Q: What are we starting from?
The target, an ACT domain-containing protein from Virgisporangium aliadipatigenens: MFGMLLQRVLLRLPDRPGSLGRVTMLMGRLGVDIHQVRVLARDGAHATDEFVVAVPGPVVGGCLVELLEEVEDVRVLGTWPVEESDDEWWPTPEKKAAPA
The starting antibody Fv: VH: DVQLQESGPSLVKPSQTLSLTCSVTGDSISLGIWSWIRKFPGNRLEYMGYVLLKGKTHYNPSLKSRISITRDTSKNQYYLDLNSVTTEDTATYYCANLVTGYWGQGTLVTVSA VL: DIVLTQSPATLSVTPGNSVSLSCRASQSVNRNLHWYQQKSHESPRLLIKAASEPDSGIPSRFSGSGSGTDFTLSINSVETEDFGMYFCQQIDEPPLTFGGGTKLEIK

This is the structural model for those sequences.
Amino acid sequence: MFGMLLQRVLLRLPDRPGSLGRVTMLMGRLGVDIHQVRVLARDGAHATDEFVVAVPGPVVGGCLVELLEEVEDVRVLGTWPVEESDDEWWPTPEKKAAPA
Amino acid sequence: DVQLQESGPSLVKPSQTLSLTCSVTGDSISLGIWSWIRKFPGNRLEYMGYVLLKGKTHYNPSLKSRISITRDTSKNQYYLDLNSVTTEDTATYYCANLVTGYWGQGTLVTVSA
Amino acid sequence: DIVLTQSPATLSVTPGNSVSLSCRASQSVNRNLHWYQQKSHESPRLLIKAASEPDSGIPSRFSGSGSGTDFTLSINSVETEDFGMYFCQQIDEPPLTFGGGTKLEIK
């Protein structure tokens, strides 16, 4: 049904109201379709969130990373593709964020 | 509704700088990927370049020494400057949003003495 | 630069028949290929994005398929308003490039 490549994006962002909204608005403006958002960690000042998104190609993907890095106190910790082998009803939990 | 509209001179003399403006209404240019494309006589399309947040640009290498794309977010406009034009630069110039695929109506620029 | 070769250059069709337009890339562009329609004296219109996803408001008779290097735009039951130029564009890597176009004309 969907023709776009799925990506995982790991972000560190301020843990305060509005932070997620700024990130997701940027994604929407670039045609990025958000499939999942998970909060992986919080430390009182920042949250580490994982996004599963459909990205309309590598040019747009590169622009997304550039734009996210320009948002105050937001950092892209990693991106990597979602495996096509999702014949399993869920990927195993041991998958980790790609090294920086 | 988002609209893009090109404006500028329709006639430019050789060796001069071709300068065009894209005015955007219904959307903010502060986000997104904003491009210039031209169509030569004979229907050949050439992607010229794009600009994004904070003015970072990507240009077609064939134009790299002659092209500049800039923007003014307070006017919601972005610009094309093409230096040292020749008659081979005669084309219809379009501004376009790379992601949405919305194009302006195009403006014909003729380069002749 | 990634070269996109469109064929045929011109395609004559009787309304009601179906056609397929080809775009071949000089290297894989995965699914990062768009199809545009441009009618006389109009700006290009995005038809199909990401090889196979119709843009909003595009009639269902238009469809796209393919990945890698070989792509097809199909038009089922061509209507008289469909004639004009069709271009493919790759968005896989800069510089972004277009095919030379296929002119669809009514037989």
């Amino acid at each position: 049904m969907f023709g776009m490549l799925l990506q995982r994006v790991l972000l560190r962002l301020p843990d305060r109201p509005g932070s997620l909204g700024r990130v997701t608005m940027l994604m929407g403006r670039l045609g990025v379709d958000i499939h999942q958002v998970r909060v992986l960690a919080r430390d009182g000042a920042h949250a580490t969130d994982e996004f599963v998104v459909a990205v309309p190609g590598p040019v747009v993907g590169g622009c997304l990373v550039e734009l996210l890095e320009e948002v105050e106190d937001v950092r892209v910790l990693g991106t990597w593709p979602v495996e096509e082998s999702d014949d399993e009803w869920w990927p195993t939990p041991e998958k980790k964020a790609a090294p920086a | 509704d988002v609209q893009l509209q090109e404006s500028g001179p329709s006639l430019v003399k050789p060796s001069q700088t071709l300068s065009l403006t894209c005015s955007v209404t219904g959307d903010s240019i502060s986000l997104g990927i904003w491009s210039w494309i031209r169509k030569f006589p004979g229907n050949r399309l050439e992607y010229m370049g794009y600009v994004l947040l904070k003015g970072k640009t990507h240009y077609n290498p064939s134009l790299k020494s002659r092209i500049s794309i800039t923007r003014d977010t307070s006017k919601n406009q972005y610009y094309l400057d093409l230096n040292s034009v020749t008659t081979e630069d005669t084309a219809t110039y379009y501004c376009a949003n790379l992601v949405t695929g919305y194009w302006g109506q195009g403006t014909l620029v003729t380069v002749s003495a | 630069d990634i070269v996109l070769t469109q064929s045929p250059a011109t395609l004559s069709v009787t309304p009601g028949n179906s056609v397929s337009l080809s775009c071949r890339a000089s290297q894989s562009v995965n699914r990062n290929l768009h199809w545009y329609q441009q009618k006389s004296h109009e700006s290009p219109r995005l038809l199909i994005k990401a090889a196979s996803e119709p843009d909003s408001g595009i009639p269902s008779r238009f469809s796209g398929s393919g990945s890698g290097t070989d792509f097809t735009l199909s038009i089922n039951s061509v209507e008289t308003e469909d004639f004009g130029m069709y271009f493919c564009q790759q968005i896989d890597e800069p510089p972004l490039t277009f095919g030379g176009g296929t002119k669809l004309e009514i037989k």

A: An Fv with no reliable placement on its target. All structures and outcomes here come from computation rather than measurement. Residues are numbered sequentially along each chain.

Q: Trial 1 changes VH T to L at position 100, in CDR-H3. What happens?

A: With no settled pose, the threonine has no known partner. The replacement is predicted to weaken binding, and the Fv remains unplaced.

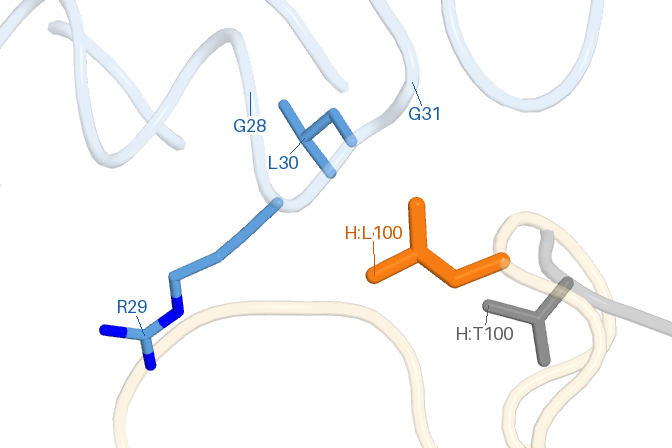
VH T to L at position 100 near target R29 and L30, with the old side chain gray, the new orange and target residues blue. In every panel, a dashed line is a polar contact in that particular model; some don't hold up in repeat predictions, and the text doesn't count them.

Q: Trial 2 makes VH L to E at position 53, VH K to N at 54 and VL L to S at 96.

A: None has established contacts. Predicted affinity is lower, and no dependable pose emerges to explain why.

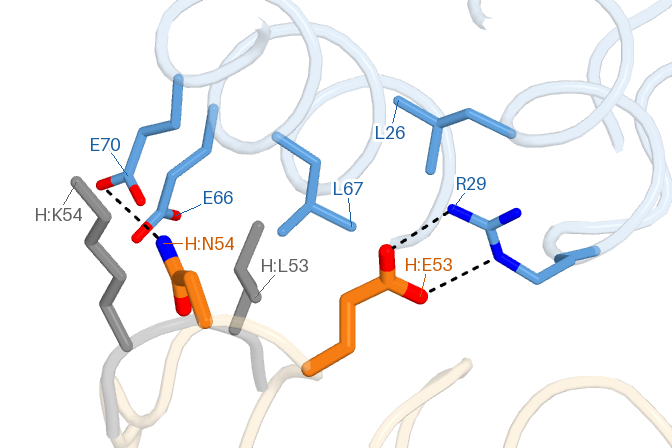
VH L to E at position 53 and K to N at 54, with target R29, L67 and E70.

Q: And trial 3, VH Y to K at position 50?

A: This CDR-H2 tyrosine also lacks a defined partner. Trading its ring for a positive charge gives a predicted loss, with the pose still uncertain.

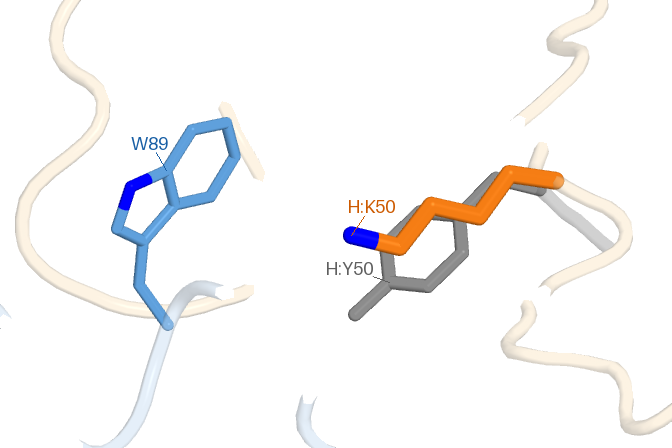
VH Y to K at position 50 near target W89, with the old binder laid onto the new pose.

Q: Trial 4 changes VH Y to W at position 50, L to E at 52 and L to Y at 53.

A: These CDR-H2 residues have no assignable contacts. The variant is inferior by the score and still unplaced.

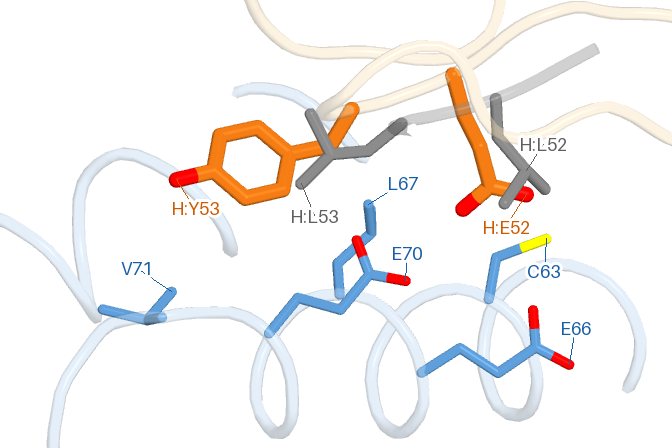
VH L to E at position 52 and L to Y at 53, with target C63, E66, L67 and E70.

Q: Trial 5 makes VH D to N at position 27, L to I at 98 and V to G at 99.

A: Their partners are likewise unknown. The set is predicted to impair binding, again without a usable pose. The starting sequence remains the working design.

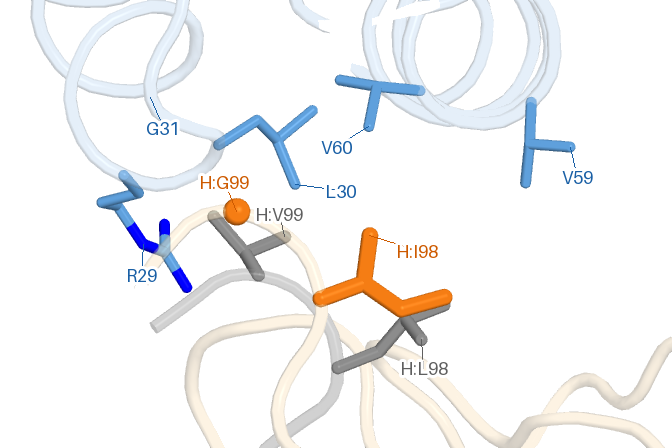
VH L to I at position 98 and V to G at 99, with target L30, V59 and V60.

Q: What about trial 6, VH L to D at position 31?

A: The leucine, in CDR-H1, has no defined contact. Replacing it brings a predicted gain. The Fv now takes a definite pose, with VH D31 lying against target R29 and forming a salt bridge. Pairing opposite charges probably anchors the loop. This becomes the working design.

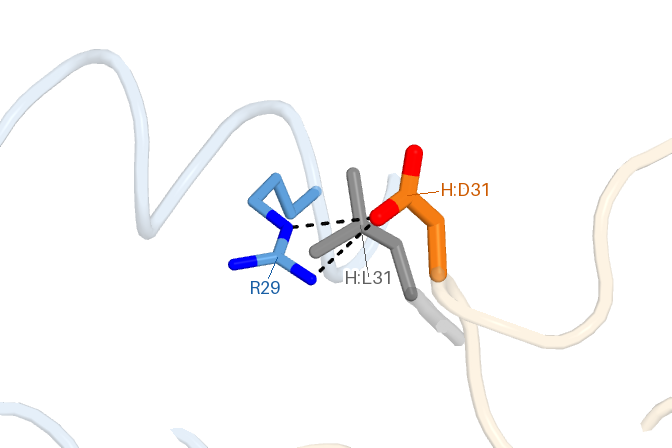
VH L to D at position 31 beside target R29, with the old binder laid onto the new pose.

Q: Trial 7 makes VH S to M at position 30, VL A to L at 50 and VL D to M at 92.

A: VH S30 has a backbone hydrogen bond to target R29, while VL A50 and D92 graze target M4 and P58, respectively. Predicted affinity is much lower, and the pose dissolves. The larger side chains may not fit, though none can be singled out.

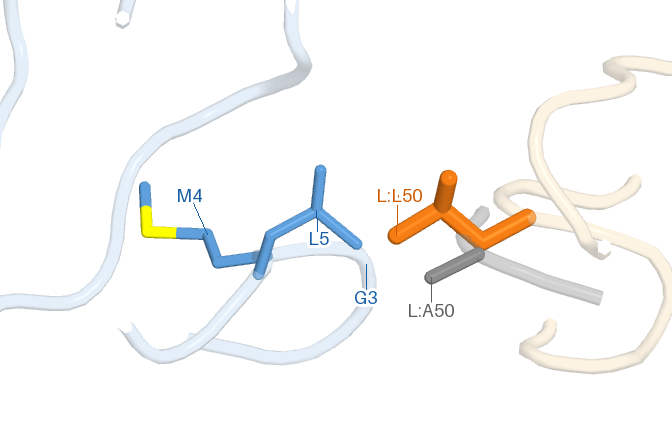
VL A to L at position 50, with target G3, M4 and L5.

Q: Trial 8 changes VH S to E at position 30, G to D at 32 and L to S at 53.

A: VH S30 and G32 make backbone hydrogen bonds with target R29, and VH L53 rests on target R29 and L67. The combination is predicted to strengthen binding and is kept. VH E30 retains its bond and VH S28 adds one. VH D32 and D27 now form salt bridges with target R29, while VH D31 switches to target R22. VH S53 only brushes target L67 and E70. An acidic loop plausibly suits this arginine-bearing helix, but the replacements share the credit.

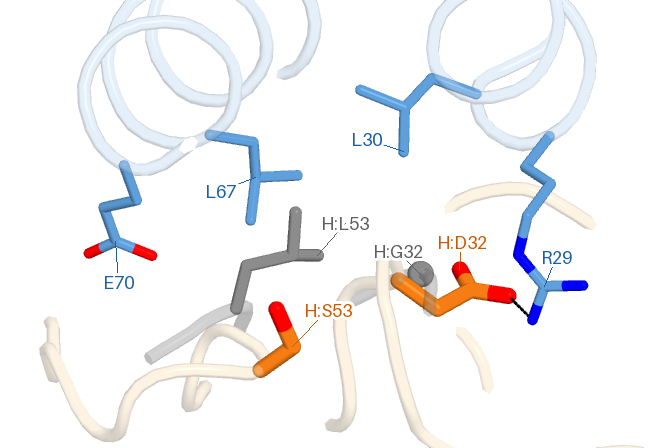
VH G to D at position 32 and L to S at 53 near target R29, L67 and E70, with the old binder laid onto the new pose.

Q: Trial 9 is VL N to F at position 32.

A: This CDR-L1 asparagine skims target G57 and P58. The variant is superior by the score and carried forward. The ring settles against target G3, L5, G57 and P58, and VL A50 closes onto target G3. A broad nonpolar face likely covers this patch better than a small amide.

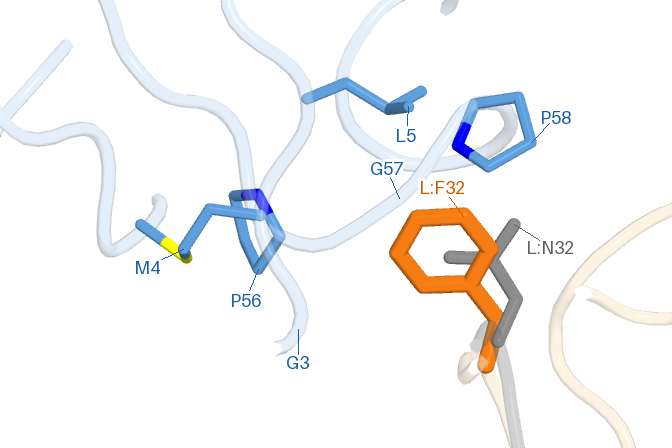
VL N to F at position 32, with target G3, L5, G57 and P58.

Q: How does trial 10, VH V to L at position 99, fare?

A: The valine sits against target L30. Leucine brings a large predicted loss. It keeps that contact and reaches target P56, but VL R31 leaves target G3. The longer side chain may nudge the partners out of register.

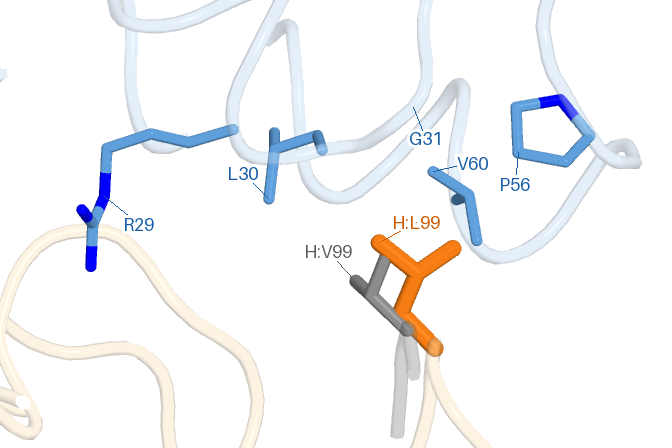
VH V to L at position 99, with target L30 and P56.

Q: Trial 11 makes VH I to L at position 33, Y to P at 50 and L to I at 98.

A: VH I33 lies on target L30 and C63, VH Y50 on target V59 and C63, and VH L98 just reaches target V59 and V60. The set is predicted to impair binding severely, leaving no reliable pose. Proline removes a ring and may distort the backbone, but its effect is not isolated.

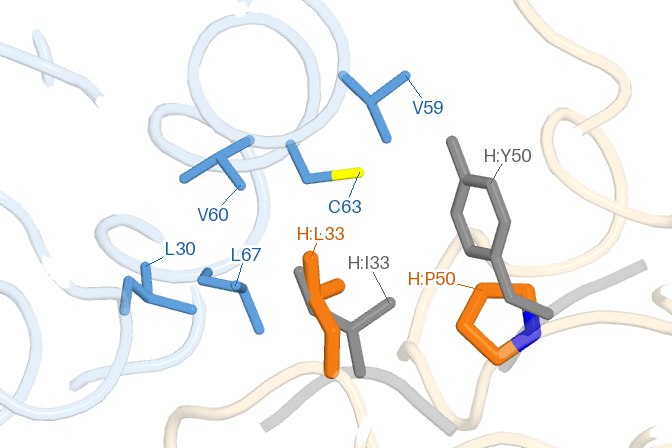
VH I to L at position 33 and Y to P at 50, with target L30, V59 and C63.

Q: Trial 12 changes VL F to M at position 32, A to L at 50 and L to F at 96.

A: VL F32 covers target G3, L5, G57 and P58, VL A50 meets target G3, and VL L96 grazes target V59. Predicted affinity is far lower, and the placement becomes uncertain. Both trials with VL L50 lose the pose, suggesting crowding, though each includes other replacements.

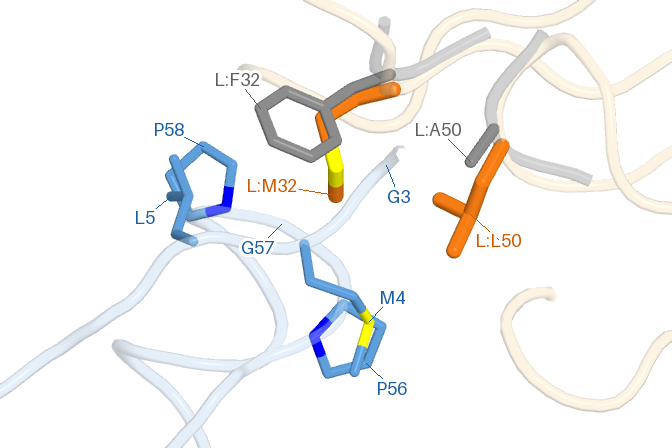
VL F to M at position 32 and A to L at 50 near target G3, L5 and P58, with the variant laid onto the earlier pose.

Q: And trial 13, VL I to N at position 91?

A: This CDR-L3 isoleucine lightly touches target P56, P58 and V59. Predicted affinity is essentially unchanged, so the working design stands. Asparagine still skims target P58 and V59, and such faint contacts probably contribute little.

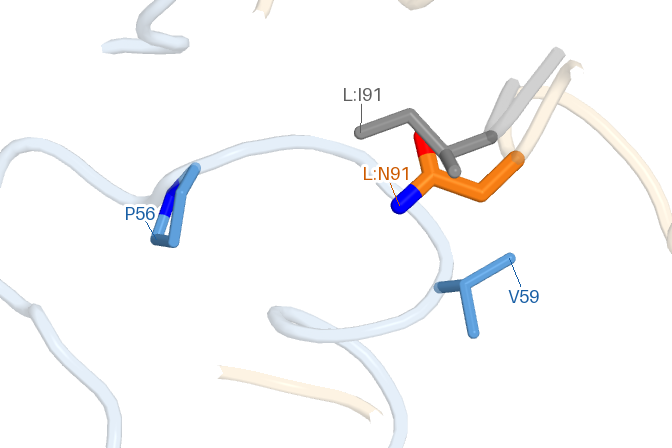
VL I to N at position 91, with target P56 and V59.

Q: Trial 14 makes VH G to T at position 55, VL D to N at 92 and VL E to A at 93.

A: VH G55 has no lasting contact. Both VL residues brush target V59, and VL D92 also target P58. The result is a predicted gain, and all three are kept. VH T55 hydrogen-bonds to target E70, against which VH K56 replaces K54. The VL contacts stay faint. The new hydroxyl may help, as may removing acids beside a nonpolar patch.

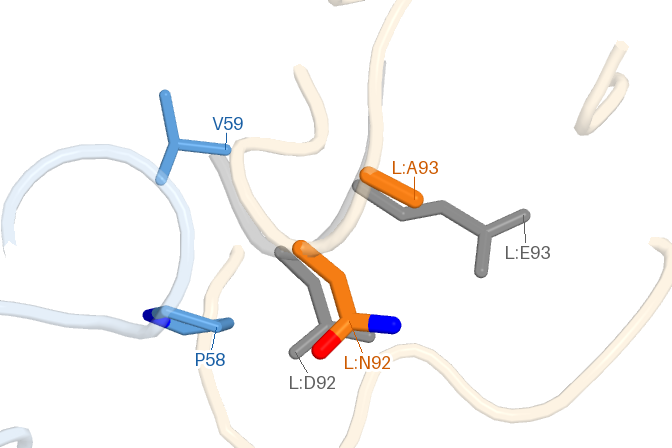
VL D to N at position 92 and E to A at 93, with target P58 and V59.

Q: Trial 15 is VL E to T at position 53.

A: The glutamate, in CDR-L2, hardly reaches target F2. The variant is about level by the score and is not adopted. Threonine is equally distant, suggesting a peripheral position.

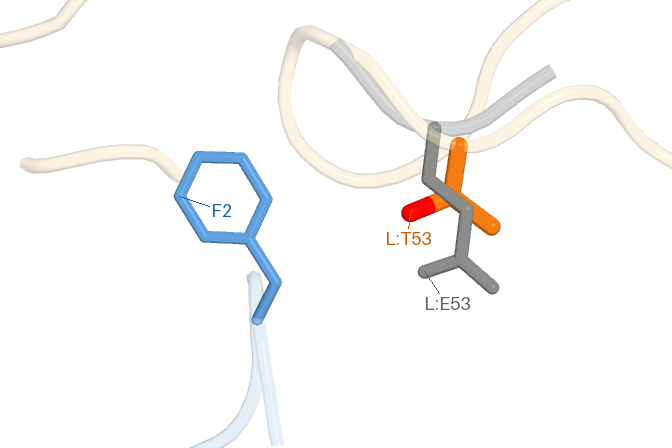
VL E to T at position 53, with target F2.

Q: Trial 16 combines VH V to L at position 99, VL I to N at 91 and VL L to F at 96.

A: VH V99 rests on target L30. Both VL residues graze target V59, and VL I91 also target P58. Together they are predicted to weaken binding. VH L99 again reaches target P56 and VL F96 presses on target V59, but VL P94 loses target V59 and VH K56 loses target E70. Given trial 10, the leucine is the likeliest cause.

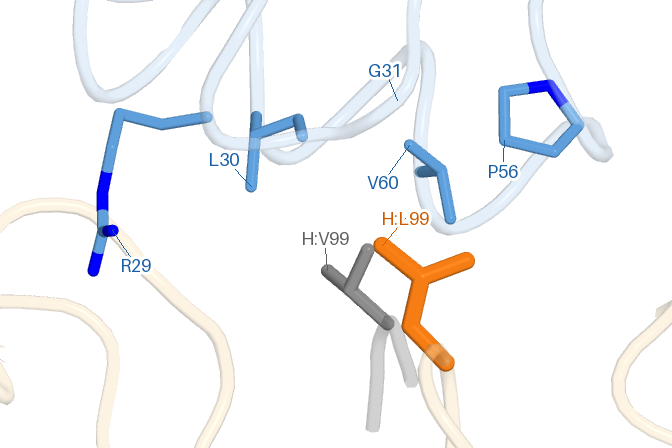
VH V to L at position 99, with target L30, P56 and V60.

Q: Trial 17 makes VH D to K at position 32, VL F to L at 32 and VL I to L at 91.

A: VH D32 pairs with target R29, VL F32 covers target L5, G57 and P58, and VL I91 skims target P58 and V59. The variant is inferior by the score. VH K32 puts positive charge beside the arginine, and VL L32 keeps only target G57. Repulsion and reduced packing could both contribute.

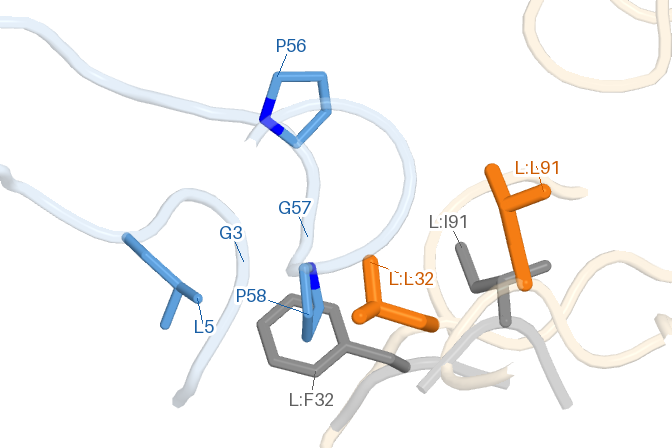
VL F to L at position 32 and I to L at 91, with target L5, G57 and P58.

Q: Trial 18 changes VH D to R at position 32, S to E at 53 and T to I at 55.

A: VH D32 forms its salt bridge with target R29, and both hydroxyls hydrogen-bond to target E70. The predicted loss is large. VH R32 bonds to the backbone of target R29 but brings like charges together, and VH D31 loses target R22. VH E53 finds no stable partner, while VH I55 lies on target E66, L67 and E70. The added packing apparently cannot repay the lost polar bonds.

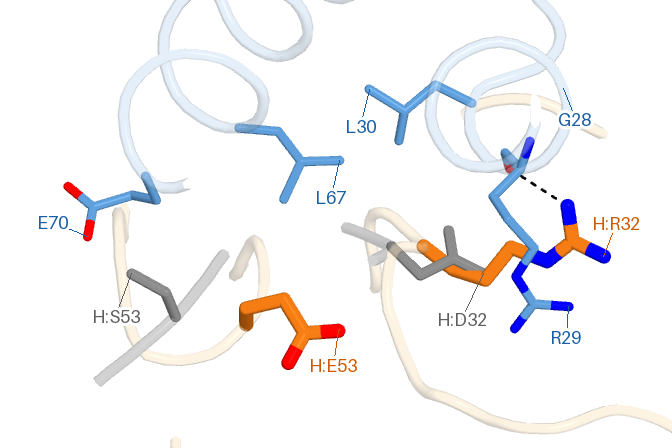
VH D to R at position 32 and S to E at 53, with target R29, L67 and E70.

Q: Which design comes out best?

A: That of trial 14, with a confidently modelled interface and far higher predicted affinity than the start: VH: DVQLQESGPSLVKPSQTLSLTCSVTGDSIEDDIWSWIRKFPGNRLEYMGYVLSKTKTHYNPSLKSRISITRDTSKNQYYLDLNSVTTEDTATYYCANLVTGYWGQGTLVTVSA VL: DIVLTQSPATLSVTPGNSVSLSCRASQSVNRFLHWYQQKSHESPRLLIKAASEPDSGIPSRFSGSGSGTDFTLSINSVETEDFGMYFCQQINAPPLTFGGGTKLEIK

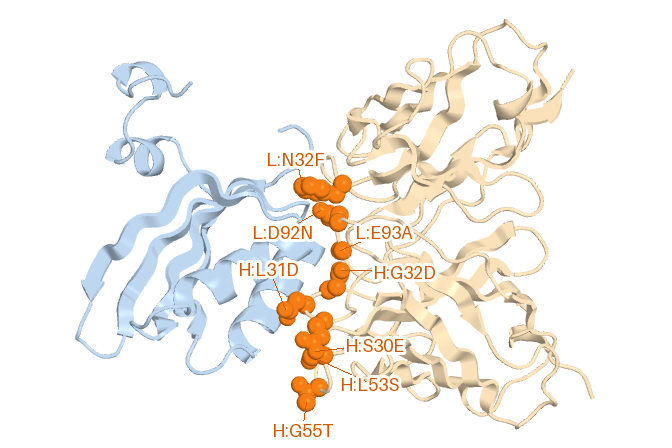
The final complex, target pale blue and binder pale orange, with side chains that differ from the start as orange spheres.

Q: What does this target want from a binder?

A: The predictions favor an acidic CDR-H1, with VH D27 and D32 pairing with target R29 and VH D31 with target R22. Target E70 suits small hydrogen-bond donors such as VH S53 and T55. Nonpolar side chains line the middle: VH I33, Y50 and L52 around target C63, and a compact VH V99 on target L30. An aromatic VL F32 covers target L5, G57 and P58.

They disfavor leucine at VH 99 and, on evidence from combined replacements only, positive charge at VH 32, losing the hydroxyls facing target E70, and bulk at VL 50.